# Mutating a minibinder against a Halobacillus DUF3055 protein

The target is a DUF3055 family protein from Halobacillus. Its site combines a strand available for backbone pairing with a largely hydrophobic surface formed by neighbouring strands, loops and a helix.

Target sequence: MAERPFLEDFTQETSTRFVCFTAGSHRFELALMKADHFNNQTMVINLHKNRQALLDHETISKDGHLEHLFQLSAIEAEELRNYLPDLL

Starting binder, 92 residues: SRVRRMAKVAVALARYFRQQRKDKGRIRVILRPHADDGDYTVDVIVTDDGVDVTLTMPAGPDTAGYPVVDGYAIVEMDLPADFEDSDDVVDD

At the start, the binder's first helix lies across target Phe18, Met33, His37, Phe38, Ile45 and Leu47, while its first strand pairs with target Glu8 through Thr14. All structures and outcomes here are computed predictions, and real binding may differ.

Mutations are always in the binder. Each round starts from the best design so far and is compared with it.

## Round 1

Introducing Ala12→Phe and Asp23→His sharply decreases predicted affinity. Phe12 keeps alanine's contacts with target Ile45 and Gln52 and reaches Met43, but binder Arg15 loses its hydrogen bonds to target Asn50 and Gln52. The ring may crowd this corner of the site. Binder His23 rests against target Leu7 as aspartate does, though its share of the loss is unknown. Neither mutation is kept.

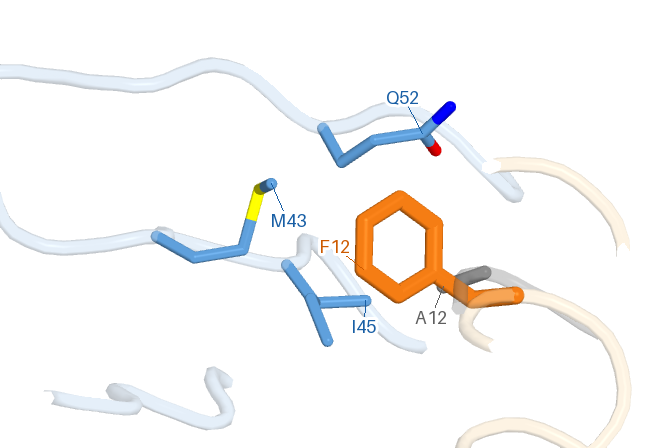
Ala12→Phe beside target Met43, Ile45 and Gln52, with the old side chain gray, the new one orange and target residues blue. Each close-up shows one of several predicted models, with close polar atoms joined by dashes; only those that persist from model to model count as bonds in the text.

## Round 2

Adding Ile27→Ser and Ile30→Thr is predicted to make binding tighter. The pose shifts and the strand pairing slides by two residues: binder position 30 now pairs with target Phe10 and Gln12 instead of Gln12 and Thr14. Binder Arg26 pairs with target Leu7, and binder Arg28 with target Glu8. Ser27 gives up isoleucine's packing against target Phe10.

The smaller side chains may allow a better-fitting alignment, or register, of the strands. Neither can be credited alone, and both are carried forward.

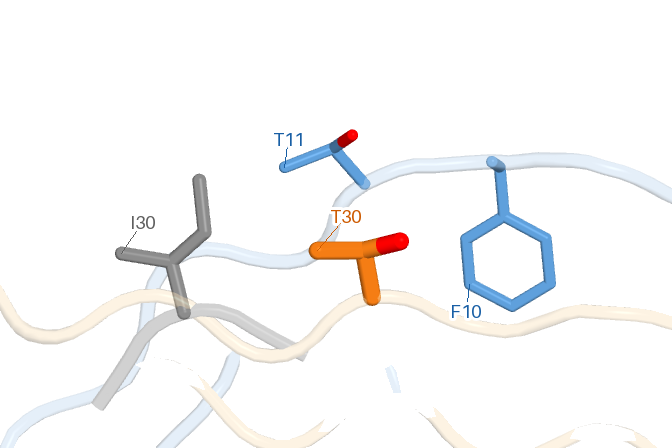
Ile30→Thr near target Phe10 and Thr11, with the old binder laid onto the new pose.

## Round 3

The variant with Arg28→Val, Thr30→Tyr and Ile45→Asn shows a large predicted affinity loss. The strand returns to its starting register, with Tyr30 pairing with target Gln12 and Thr14. Target Phe6 loses its packing against binder positions 26, 28 and 45. Uncovering that ring and undoing the register are both plausible costs. The mutations are dropped.

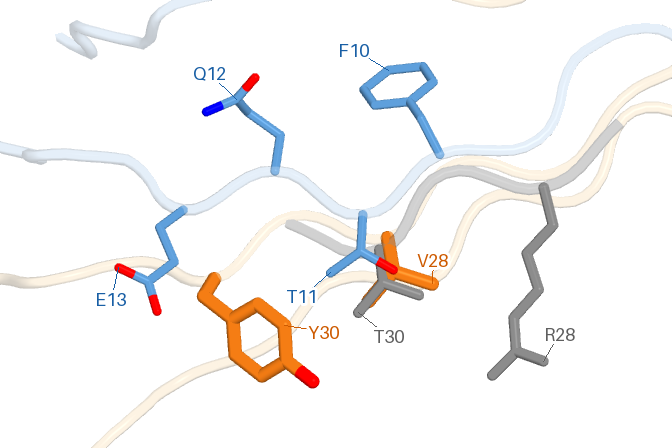
Thr30→Tyr and Arg28→Val along target Phe10 to Glu13, with the old binder laid onto the new pose.

## Round 4

Our model estimates that Arg5→Ile, Tyr40→Lys and Asp87→Ile diminish binding. The shorter Ile5 still meets target Phe18 but no longer reaches Leu47, and Lys40 lacks tyrosine's hydrogen bond to target Thr16. Binder position 87 only grazes target Asn50 either way, so the other two mutations seem the likelier causes. None is retained.

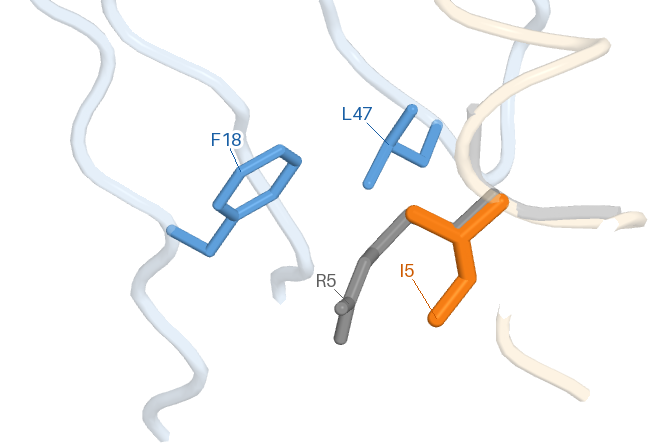
Arg5→Ile beside target Phe18 and Leu47.

## Round 5

Following Val9→Ser and Arg28→Asn, the binder is expected to hold the target less tightly. Valine sits against target Phe18 and Ile45, whereas the small, polar serine only brushes that hydrophobic patch. Asn28 preserves the strand pairing and adds a hydrogen bond to target Asp9. This points to poorer packing at binder position 9, without isolating it. The pair is set aside.

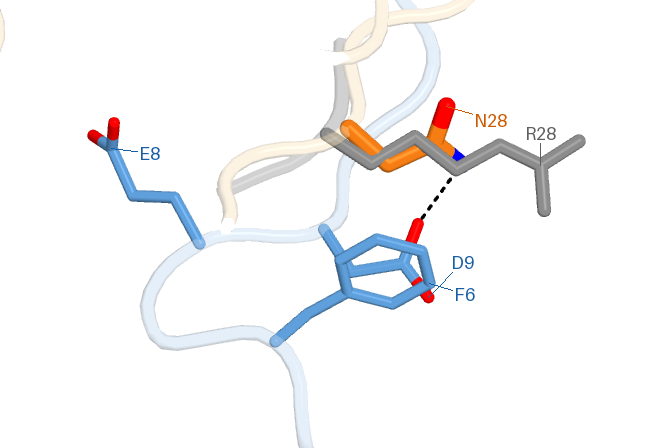
Arg28→Asn beside target Phe6, Glu8 and Asp9.

## Round 6

Introducing Tyr16→Leu and His34→Tyr greatly decreases computed affinity. Binder Tyr16 spans target His37, Phe38, Met43 and Leu54, of which leucine reaches only Phe38 and Leu54. Tyr34 loses histidine's packing against target Glu13 and its backbone pairing with target Thr14. The helix and the end of the strand both appear to loosen, and neither mutation is kept.

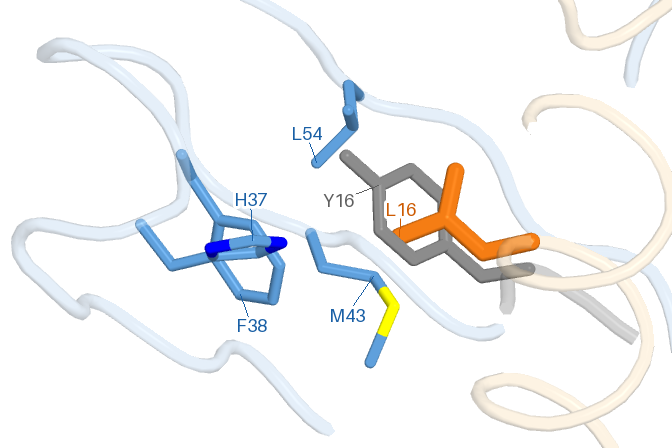
Tyr16→Leu among target His37, Phe38, Met43 and Leu54.

## Round 7

Adding Asp37→Gly and Asp88→Asn should make binding weaker, according to the model. Binder Asp37 touches and hydrogen-bonds to target Ser15, while glycine makes no lasting contact. Binder position 88 has no stable partner on the target in either form. The lost contact or a more flexible loop could contribute, as could the change in charge. Both mutations are dropped.

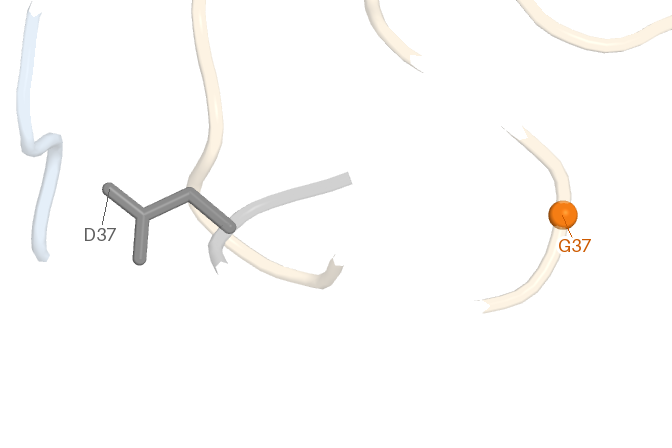
Asp37→Gly, with the old binder laid onto the new pose and no target residue near enough to draw.

## Round 8

The variant with Leu13→Trp, Tyr16→Asp and Gly25→Thr shows a predicted affinity loss. Of tyrosine's partners, Asp16 keeps only target Met43, and it puts a charge beside a hydrophobic patch. Trp13 retains target Met33 and extends to Gln12, Ala35, His37 and Phe38, perhaps partly replacing the missing ring. Binder position 25 still only skims target Leu7. The best design so far stands.

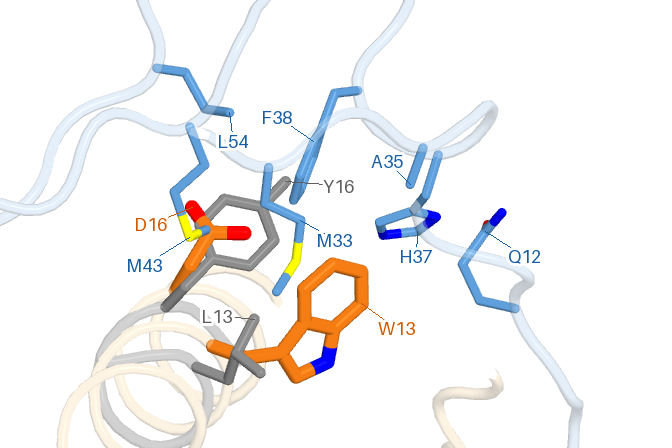
Leu13→Trp and Tyr16→Asp among target residues including Met33, His37, Phe38 and Met43.

## Round 9

Our model estimates that Ser27→Val, Val29→Ile and Thr30→Lys weaken binding. Val27 takes over target Phe10 from binder position 29, which moves to target Gln12, and Lys30 pairs with target Gln12 and Thr14. This is the starting register again, as in round 3. A hydrophobic residue at binder position 27 or a long one at 30 may encourage it. The mutations are not retained.

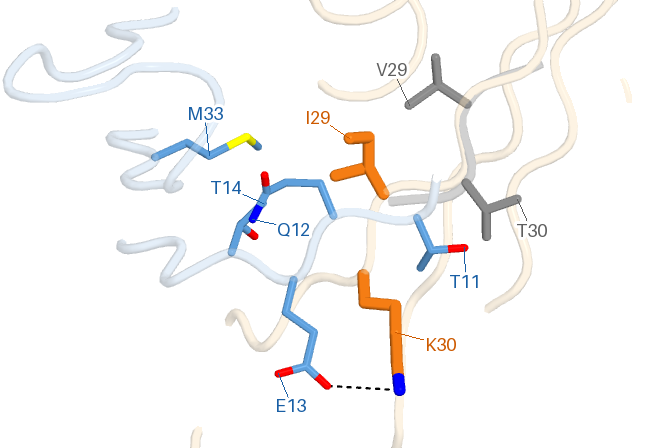
Thr30→Lys and Val29→Ile near target Thr11 to Thr14 and Met33, with the old binder laid onto the new pose.

## Round 10

Following Val9→Pro, Asp23→Tyr and Arg26→Thr, the binder is predicted to bind far less tightly. Pro9 keeps target Phe18 and trades target Ile45 for Leu47, but proline lacks a backbone amide hydrogen and probably strains the helix. Thr26 preserves strand pairing while losing arginine's hydrogen bond to the backbone of target Arg4. Tyr23 gives up a faint contact with target Leu7. All three are discarded.

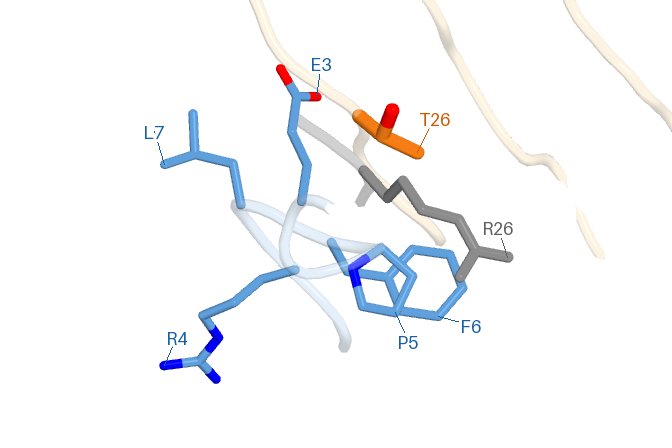
Arg26→Thr beside target Glu3 to Leu7.

## Round 11

Introducing Lys24→Ser, Arg32→Thr and Asp87→Leu leaves predicted affinity about unchanged. Binder positions 24 and 87 have only marginal contacts to lose. Thr32 gives up packing against target Thr11 but maintains backbone pairing with target Gln12 and Thr14, which may be why it is tolerated. With no clear gain, the mutations are not carried forward.

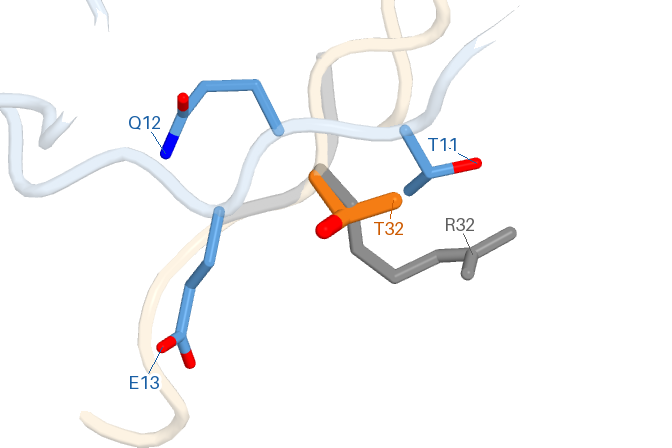
Arg32→Thr beside target Thr11, Gln12 and Glu13.

## Round 12

Adding Tyr16→Asn and Asp37→Glu is expected to make binding much weaker. Asn16 holds target Met43 but loses His37, Phe38 and Leu54, and binder Phe17 also leaves target His37. Glu37 preserves the contacts with target Ser15 and adds a hydrogen bond to the backbone of target Thr16. The missing aromatic ring is therefore the likelier cause. Neither mutation is kept.

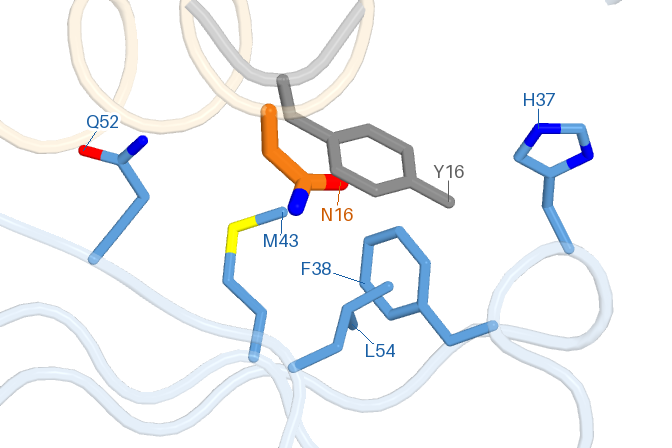
Tyr16→Asn among target His37, Phe38, Met43, Gln52 and Leu54.

## Round 13

The variant with Lys8→Pro, Arg26→Glu and Ser27→Asn shows a computed affinity loss. Pro8 still touches target Leu47 but lacks lysine's hydrogen bonds to that residue's backbone and to target Asn50. It may also distort the helix. Glu26 loses the bond to target Arg4 and brings negative charge toward an acidic stretch of the target, while Asn27 stays peripheral. The set is dropped.

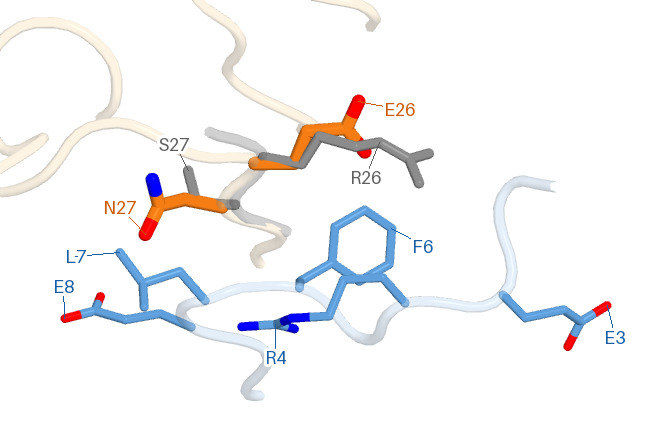
Arg26→Glu and Ser27→Asn near target Glu3, Arg4, Phe6, Leu7 and Glu8.

## Round 14

Our model estimates that Lys8→Arg, Ala12→Lys and Arg26→His strongly diminish binding. Arg8 retains only the hydrogen bond to target Leu47, and His26 loses the one to target Arg4. Lys12 keeps alanine's partners, but binder Arg15 lets go of target Asn50 and Gln52. Those hydrogen bonds also vanish in round 1, suggesting that bulk at binder position 12 displaces this neighbour a helical turn away. None of the mutations is retained.

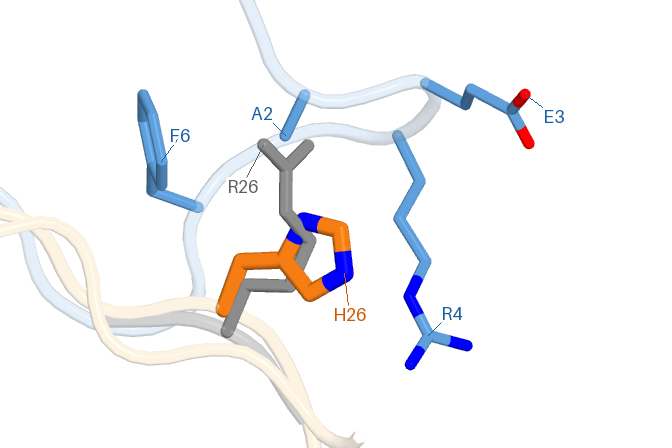
Arg26→His near target Ala2, Glu3, Arg4 and Phe6.

## Round 15

Following Lys8→Ile and Val9→Lys, the binder is modelled as binding less tightly. Ile8 rests against target Leu47 but cannot make side-chain hydrogen bonds. Lys9 leaves target Phe18, bonds to target Thr16 and lies against target Met33 and Ile45. The new bond probably does not repay the cost of placing a charge among hydrophobic side chains. Both mutations are set aside.

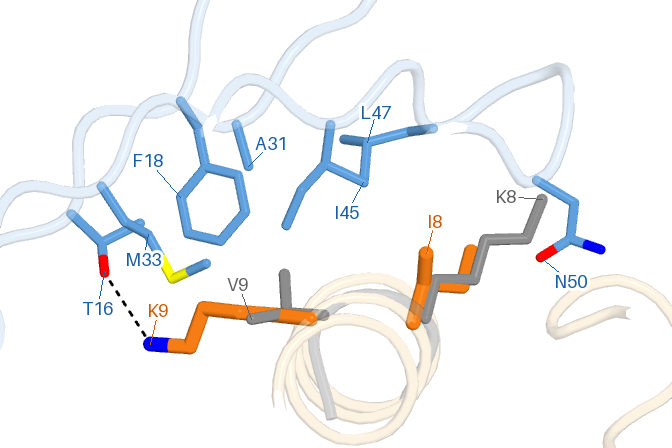
Val9→Lys and Lys8→Ile among target residues including Thr16, Phe18, Met33, Ile45 and Leu47.

## Round 16

Introducing Tyr16→Asn, Thr30→Asn and Pro33→Lys sharply decreases predicted affinity. Asn16 again keeps only target Met43, while Asn30 reproduces threonine's contacts. Lys33 reaches target Thr16, but binder His34 loses its pairing with target Thr14 and binder Asp37 leaves target Ser15. The resemblance to round 12 suggests that removing the tyrosine is the main cost. The best design so far is unchanged.

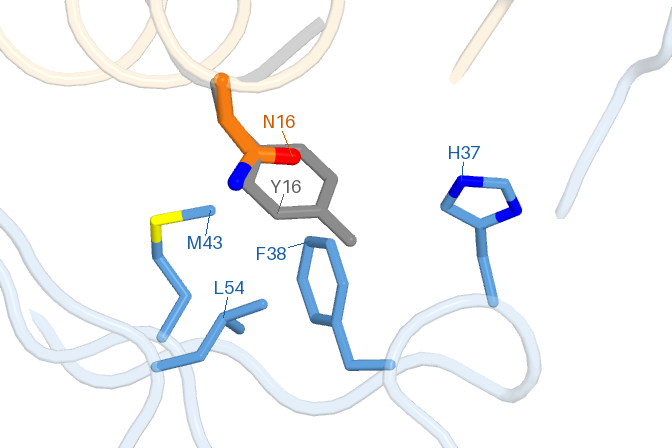
Tyr16→Asn beside target His37, Phe38, Met43 and Leu54.

## Round 17

Adding Arg21→Tyr, Leu31→Val and Pro33→Ile is predicted to make binding tighter. Where arginine has no lasting contact, Tyr21 lies against target Glu8 and Phe10. Where proline only grazes target Thr14, Ile33 settles against target Thr16 and Met33. Val31 draws back from target Gln12 and Thr14.

Elsewhere, binder Tyr16 gains a hydrogen bond to target His37 and binder Arg28 a salt bridge to target Asp9. Binder Asp37 leaves target Ser15, so that contact appears dispensable. The added packing plausibly outweighs the losses, though no mutation is tested alone. All three are carried forward.

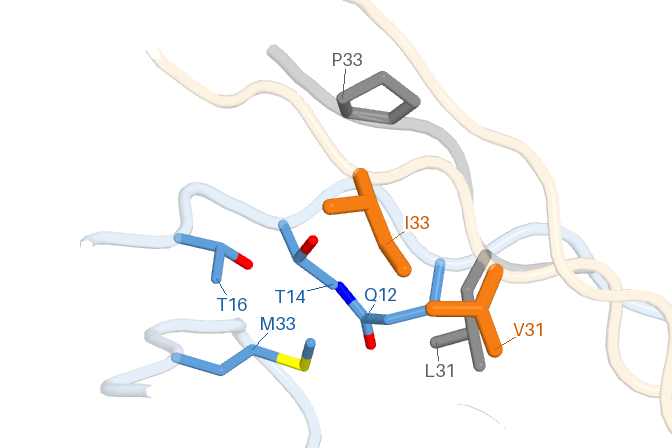
Leu31→Val and Pro33→Ile beside target Gln12, Thr14, Thr16 and Met33.

## The resulting design

The overall best design comes from round 17 and carries Arg21→Tyr, Ile27→Ser, Ile30→Thr, Leu31→Val and Pro33→Ile. It is predicted to bind far better than the starting binder, and its interface is modelled with confidence.

Final sequence: SRVRRMAKVAVALARYFRQQYKDKGRSRVTVRIHADDGDYTVDVIVTDDGVDVTLTMPAGPDTAGYPVVDGYAIVEMDLPADFEDSDDVVDD

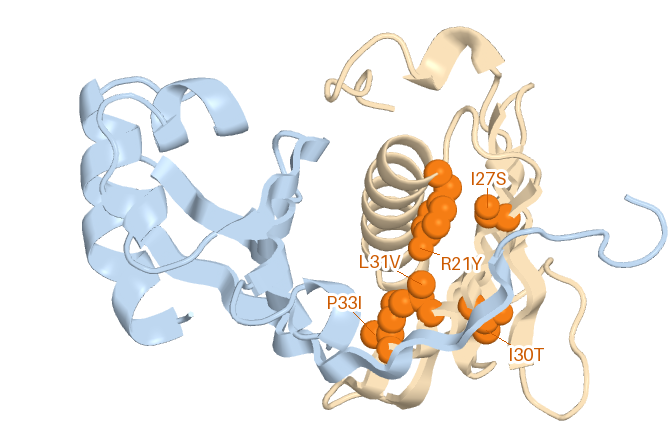
The final complex, with the target pale blue, the binder pale orange and side chains that differ from the start as orange spheres.

## What this target wants from a binder

Every round changes several residues, so preferences at single positions are inferences.

On the binder helix, the predictions most consistently favor tyrosine at position 16, covering target His37, Phe38, Met43 and Leu54. They also favor a compact hydrophobic residue at binder position 9 against target Phe18, and alanine at binder position 12. Binder Lys8 and Arg15 supply long hydrogen-bond donors for the backbone of target Leu47 and Asn50, while an aromatic ring at binder position 21 adds packing against target Phe10.

On the binder strand, the favored register pairs positions 26, 28, 30, 32 and 34 with the target backbone from Leu7 to Thr16. It comes with small polar residues at binder positions 27 and 30. Binder Arg26, Arg28 and Ile45 cover target Phe6, and a branched hydrophobic residue at binder position 33 reaches target Met33.

The predictions argue against smaller residues at binder position 16, bulk at 12, polar or charged side chains at 9, proline within the helix, and combinations that return the strand to its starting register.